Interviewer: What is the starting design, and how does it sit on its target?

Designer: It is a nanobody against a MIF4G domain-containing protein from Rhabditida, resting on a largely helical surface, mainly through CDR2 with help from CDR1, CDR3 and the framework. The structures and every change in binding are computed predictions, unconfirmed by measurement.

Interviewer: The target sequence is: MSSISQYFDCRDRLRADHFRMWISFLSFVADLYANIGGGKDGELVNFVFQVFDYLLRAPILETLKIEELESLISALLSVGYDLERECPDQLALLKDLIRDAFIDVSEPWARKMILLLLELGASGWKLPAEANEYYFQQTTN

The starting nanobody is: QVQLQESGGGLVQAGGSLRLSCAASGSISSNYYTTWYRQAPGKQREWVATMNDAGLTSYASSVEGRFTLSRDNAKNTVYLQMNSLKPEDTAVYYCNLRVGSVKYWGQGTQVTVSS

The predicted pose of the binder on its target:
Amino acid sequence: MSSISQYFDCRDRLRADHFRMWISFLSFVADLYANIGGGKDGELVNFVFQVFDYLLRAPILETLKIEELESLISALLSVGYDLERECPDQLALLKDLIRDAFIDVSEPWARKMILLLLELGASGWKLPAEANEYYFQQTTN
Amino acid sequence: QVQLQESGGGLVQAGGSLRLSCAASGSISSNYYTTWYRQAPGKQREWVATMNDAGLTSYASSVEGRFTLSRDNAKNTVYLQMNSLKPEDTAVYYCNLRVGSVKYWGQGTQVTVSS
């Protein structure tokens, strides 16, 4: 887990100077949790929540990129159910953070995407039905 | 359909080295993860290391500094270089490939480290 900690400790520099690697890191944390669970003493779960906390609070909230919000949506689609089962109290705090971010964010496009994060929490971590039909094309075979 | 074949296991003395290979057959799209697990007799399966398609890596604390992941994209193969091997590293090593939501498993390869 020390390599994830090293990437996260450099988050401001990665985000500013190595954005493609930053986006890959966001996906990596969520996907690693999905693959191996919370790790020793829940360390990996804490990084998942720290990523959300970093992105959804000032000052970063006001400078969000669309790719970052897409990564957060994908993360909750992938691991939201597992987080709810394993870390219900921390997930409840995350839901409060998302609600506060929805209220506080100034950009209308970001507000719409943060609203989707709220809706995932309310809908059991599933895309809305119309988006779900769009993405299910390849599963019919 | 992707199938995985592990190789490179064997018997080695403590302090020695082995390189495990995980070769994938078939086409792999982007956004994939390769993970090594190991399982010793009578113990739970243990995560060893993961690499994503961008080359980011993470290692279990028990192997960090001794094991290194690498990749040959032309051969669709991920390698686990295992140096400074200890008897505690004795296990069956499994390769797992995740592509999107789909997971593939290899059959495993035995690594035995004698004292």

Which residues meet?

Designer: Numbering runs sequentially along each chain, without an antibody scheme. The binder's Tyr33, Asn52, Leu56 and Ser58 surround target Phe28, while its Trp47 and Thr50 cover target Leu32. Binder Tyr33 also hydrogen-bonds to target Asp31, which forms a salt bridge with binder Arg98.

Interviewer: What does Y33K+T50K do to the binder?

Designer: It scores far below the starting design. Tyr33 in CDR1 and Thr50 in CDR2 normally lie against target Phe28 and Leu32, and the variant has no reliable pose. Lysine charges probably suit that greasy patch poorly, though either substitution could be responsible.

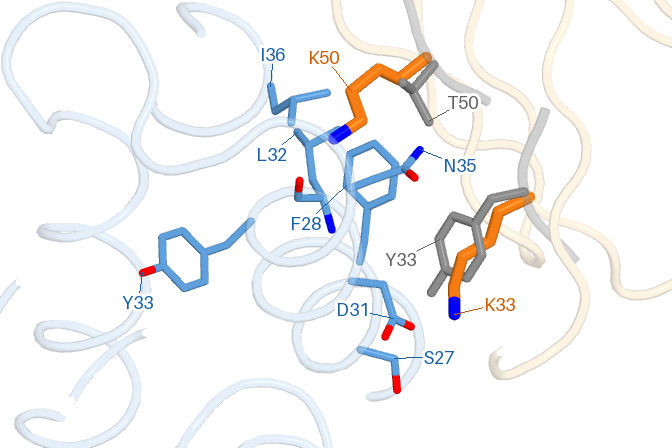
Y33K+T50K overlaid on the earlier pose near target Phe28, Asp31 and Leu32, with old side chains gray, new ones orange and target residues blue. In every panel, a dashed line is a polar contact in that particular model; the description keeps to bonds found in a majority of the models.

Interviewer: And Y33F+N52H?

Designer: This pair is expected to reduce affinity sharply, and its placement is uncertain. Phenylalanine lacks the hydroxyl for bonding to target Asp31, while histidine replaces a CDR2 asparagine that bonds to target Ser24. Either change might matter.

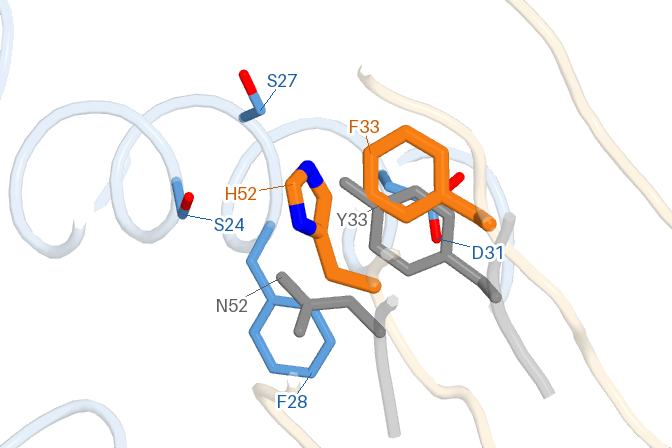
Y33F+N52H near target Ser24, Phe28 and Asp31.

Interviewer: How does Y59S in CDR2 fare?

Designer: It scores above the starting design and becomes the parent sequence, the one further variants build on. The tyrosine only grazes target Met1 and Ser3, whereas serine makes a backbone-to-backbone hydrogen bond with Met1. Removing the ring may let the chains approach.

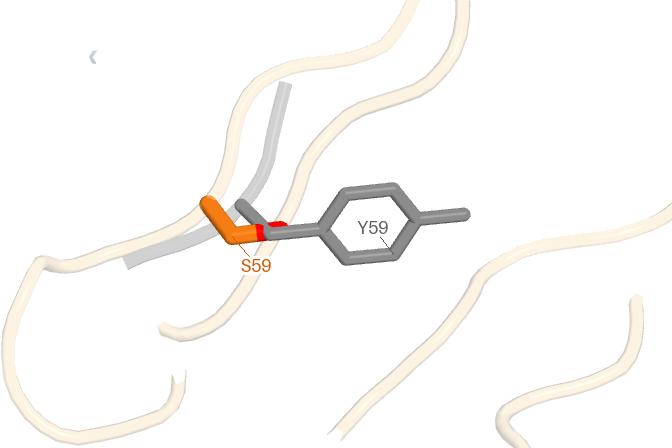
Y59S, with no target residue close enough to be drawn.

Interviewer: What about T50R?

Designer: Predicted affinity falls steeply. Threonine's contact with target Leu32 gives way to no dependable pose, suggesting that a long, charged side chain does not fit there.

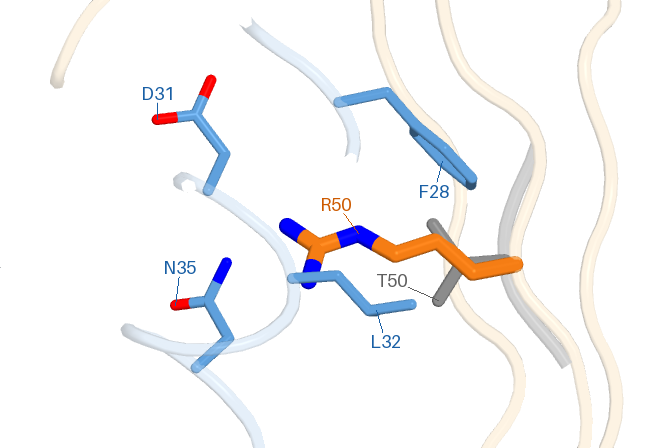
T50R overlaid on the earlier pose near target Phe28, Asp31 and Leu32.

Interviewer: And T50M?

Designer: It too scores far below the parent sequence, without a convincing pose. Methionine is uncharged and could suit target Leu32 chemically, so length is the likelier problem shared by the replacements for Thr50.

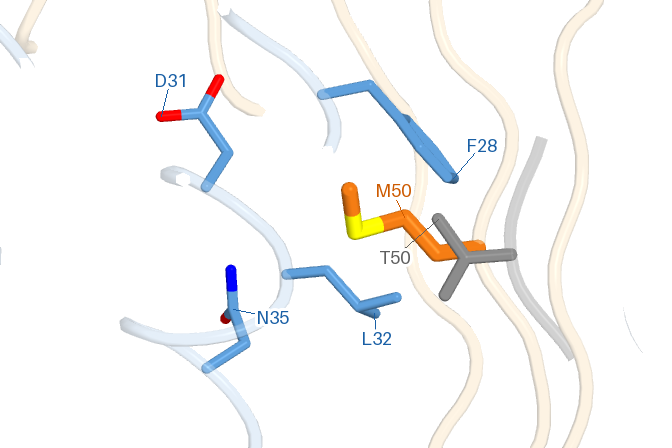
T50M near target Phe28, Asp31 and Leu32.

Interviewer: What happens with R98W in CDR3?

Designer: A large reduction in affinity is expected. Tryptophan cannot reproduce arginine's salt bridge to target Asp31, and the binder finds no clear position. Lost charge, added bulk or both could explain that.

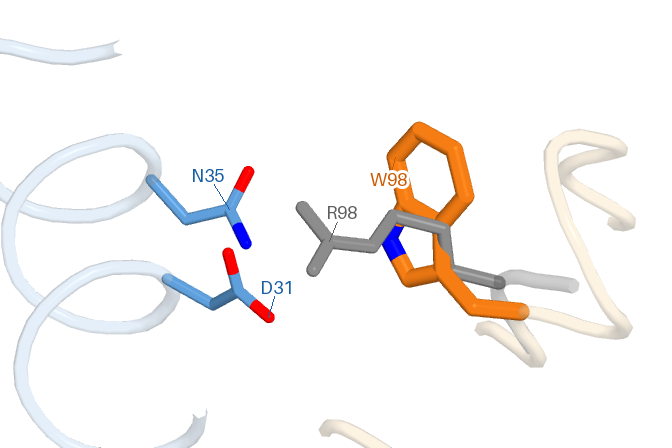
R98W overlaid on the earlier pose near target Asp31 and Asn35.

Interviewer: How about Y33F+A54F?

Designer: That scores below the parent sequence. The hydroxyl for target Asp31 is gone, and a large ring replaces a CDR2 alanine that just brushes target Met21 and Ser24. With an unreliable pose, their effects cannot be separated.

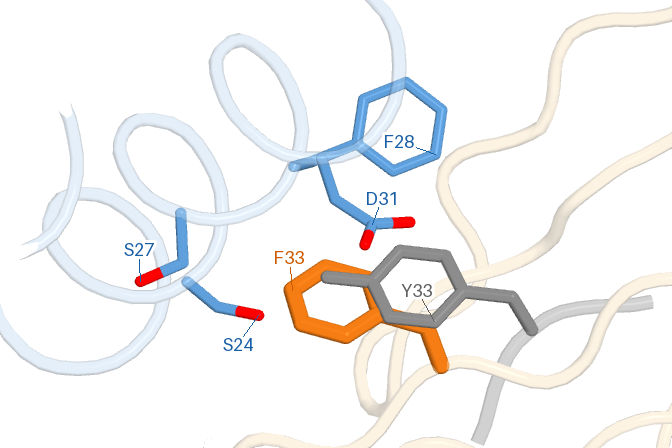
Y33F near target Ser24, Phe28 and Asp31.

Interviewer: And Y33M+L56R?

Designer: The variant falls far below the parent sequence and has no trustworthy pose. Leu56 in CDR2 nestles among target Tyr7, Met21, Ser24, Phe25 and Phe28, a mostly hydrophobic pocket that would plausibly resist arginine. However, Tyr33's ring and hydrogen bond disappear too.

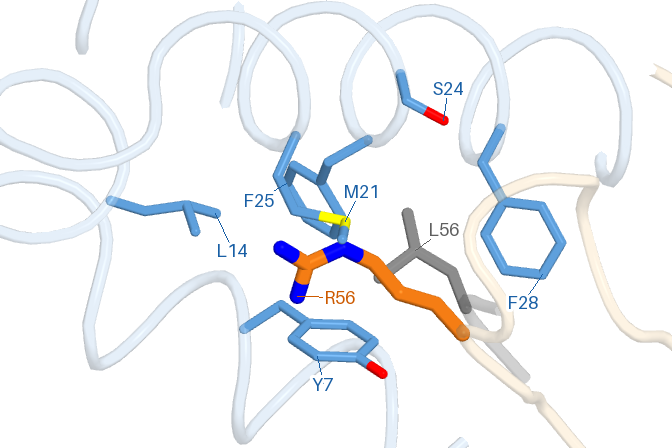
L56R overlaid on the earlier pose near target Tyr7, Met21, Phe25 and Phe28.

Interviewer: What does Y33E do alone?

Designer: It is expected to reduce affinity greatly, and the pose becomes uncertain. Glutamate removes the ring lying on target Phe28 and would bring negative charge toward target Asp31. Tyrosine appears valuable because it offers both packing and a hydrogen bond donor.

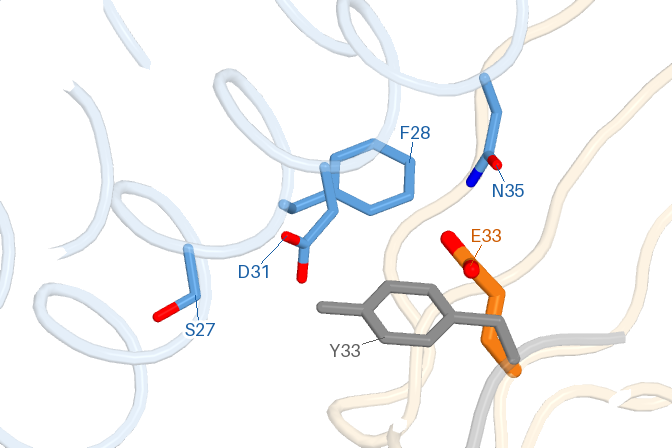
Y33E overlaid on the earlier pose near target Phe28 and Asp31.

Interviewer: What comes of A54D+R98L?

Designer: Together they score far below the parent sequence, with no reliable placement. Aspartate adds charge where alanine skims target Met21 and Ser24, while leucine gives up the salt bridge to target Asp31. This pair alone cannot assign the loss.

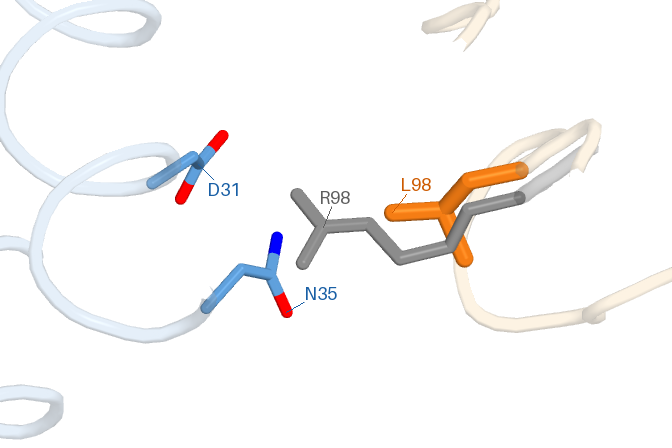
R98L overlaid on the earlier pose near target Asp31 and Asn35.

Interviewer: And A54D by itself?

Designer: It is expected to enhance affinity greatly and joins Y59S in the parent sequence. Unlike alanine, aspartate forms a salt bridge with target Arg20, hydrogen-bonds to Ser24 and packs against Met21 and Ser24. These gains seem to outweigh losing binder Ser59's backbone bond to target Met1. They also implicate R98L in the previous variant's decline.

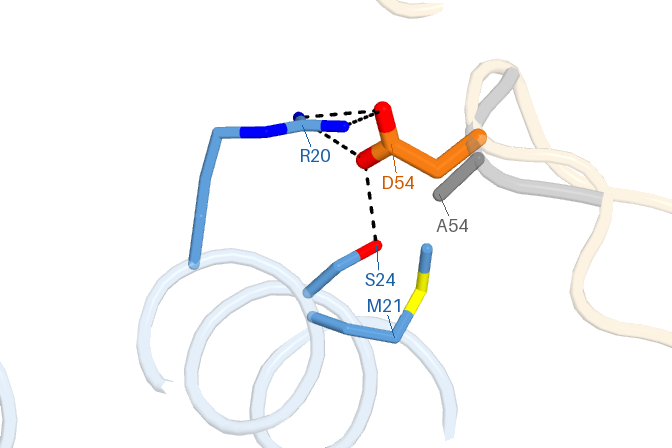
A54D near target Arg20, Met21 and Ser24.

Interviewer: Where does S59D land?

Designer: About level with the parent sequence, which keeps serine. Ser59 now scarcely reaches target Met1, and aspartate restores the backbone bond, so that bond alone apparently does not decide the outcome.

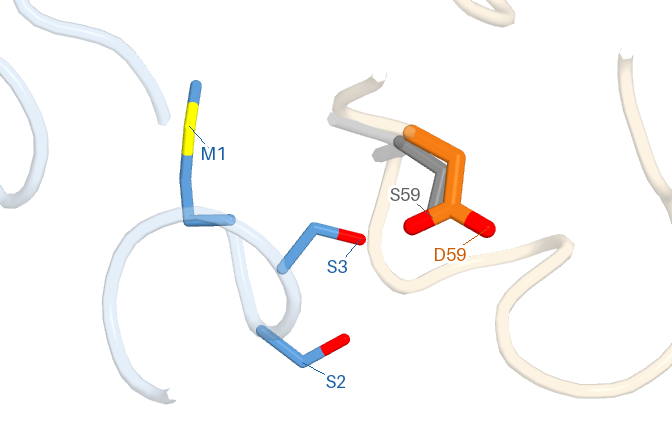
S59D near target Met1, Ser2 and Ser3.

Interviewer: What about D54L+T57I?

Designer: Modelled affinity drops a long way. Leucine still touches target Arg20, Met21 and Ser24, but loses the salt bridge and hydrogen bond. Ile57 in CDR2 keeps threonine's backbone bond to target Ser3. That points toward position 54, without clearing T57I.

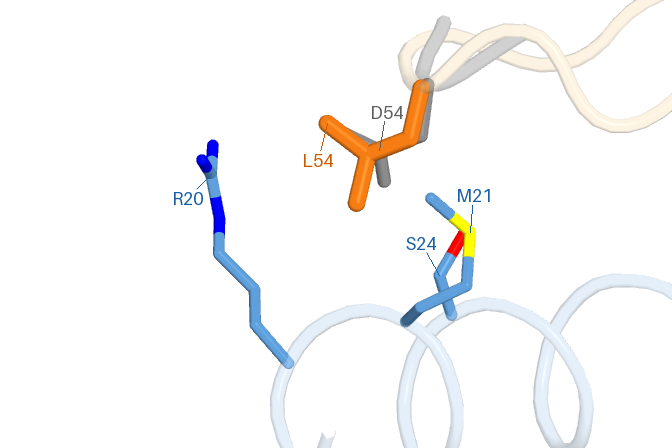
D54L near target Arg20, Met21 and Ser24.

Interviewer: And D54E?

Designer: Glutamate scores below aspartate. It retains the packing and the salt bridge to target Arg20, but loses the hydrogen bond to Ser24. Aspartate's shorter reach seems to serve both partners at once.

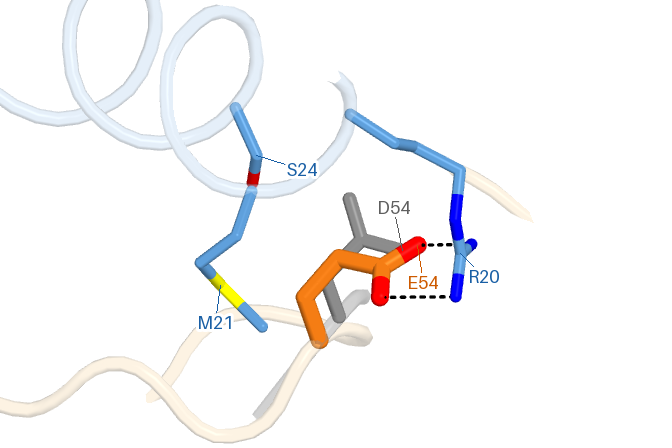
D54E near target Arg20, Met21 and Ser24.

Interviewer: How does S58N in CDR2 compare?

Designer: It is expected to reduce affinity. Serine rests on target Ile4 and Phe28; asparagine also reaches Met1 and Leu32, and the pose shifts. A larger polar group may crowd this hydrophobic spot despite touching more of it.

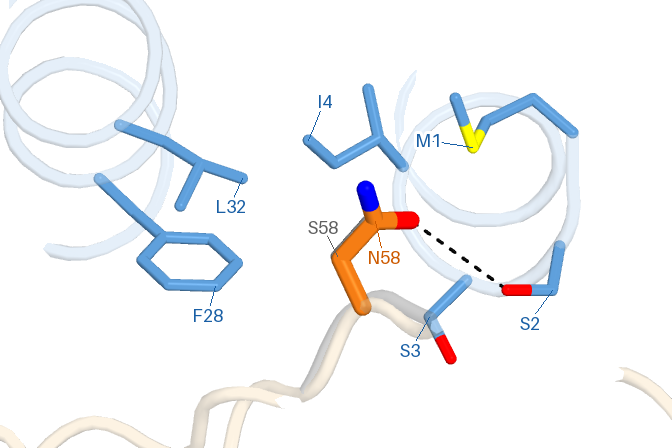
S58N near target Met1, Ile4, Phe28 and Leu32.

Interviewer: And S58A+K103D?

Designer: This variant scores above the parent sequence, and both substitutions are kept. Alanine preserves the packing on target Ile4 and Phe28 without a hydroxyl. In CDR3, Asp103 has no steady contact where lysine bonded to target Asn35. Elsewhere, binder Glu64 gains hydrogen bonds to the backbone of target Met1 and Ser2. Neither substitution can be credited individually.

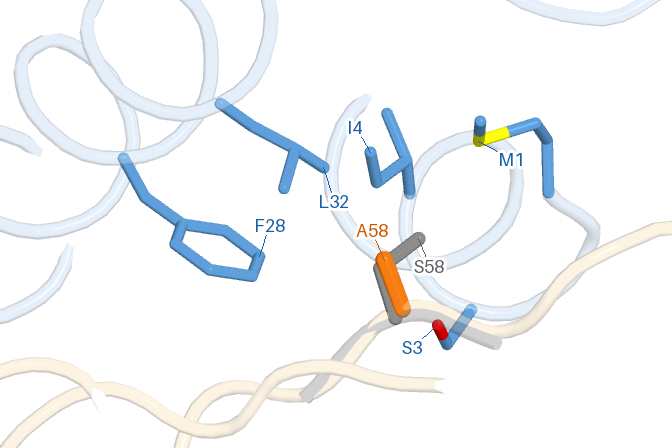
S58A near target Ile4, Phe28 and Leu32.

Interviewer: Which design comes out best overall?

Designer: The one carrying A54D+S58A+Y59S+K103D, which scores far above the start and has a confidently predicted interface. Binder Ser59 again bonds to target Met1, while binder Arg98 now hydrogen-bonds to target Asn35, as does framework Tyr37.

Its sequence is: QVQLQESGGGLVQAGGSLRLSCAASGSISSNYYTTWYRQAPGKQREWVATMNDDGLTASASSVEGRFTLSRDNAKNTVYLQMNSLKPEDTAVYYCNLRVGSVDYWGQGTQVTVSS

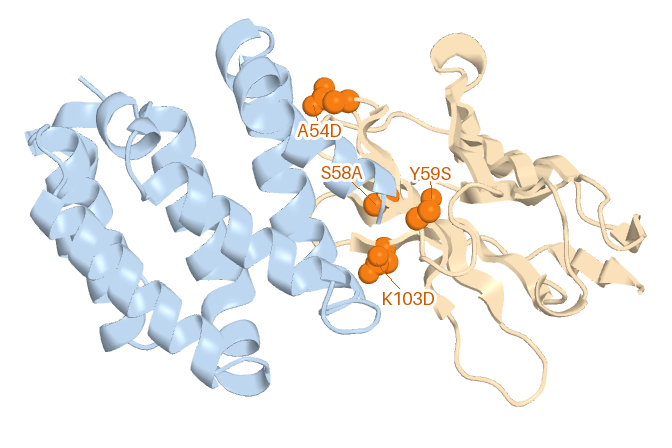
The final complex, with the target pale blue, the binder pale orange and side chains that differ from the start as orange spheres.

Interviewer: What does this target want from a binder?

Designer: The predictions favor a snug hydrophobic center with well-placed polar partners around it. On the binder, that means Leu56 in the pocket beside target Phe28, Trp47 and a compact Thr50 over target Leu32, and a small residue at 58. Around these, they favor Tyr33 bonding to target Asp31, Asn52 to target Ser24, and especially Asp54 engaging both target Arg20 and Ser24. Arg98 is worth keeping, although its partner changes, and serine or aspartate suits position 59. They argue against long side chains at 50, asparagine at 58, glutamate or loss of charge at 54, hydrophobic replacements at 98, and giving up the tyrosine at 33.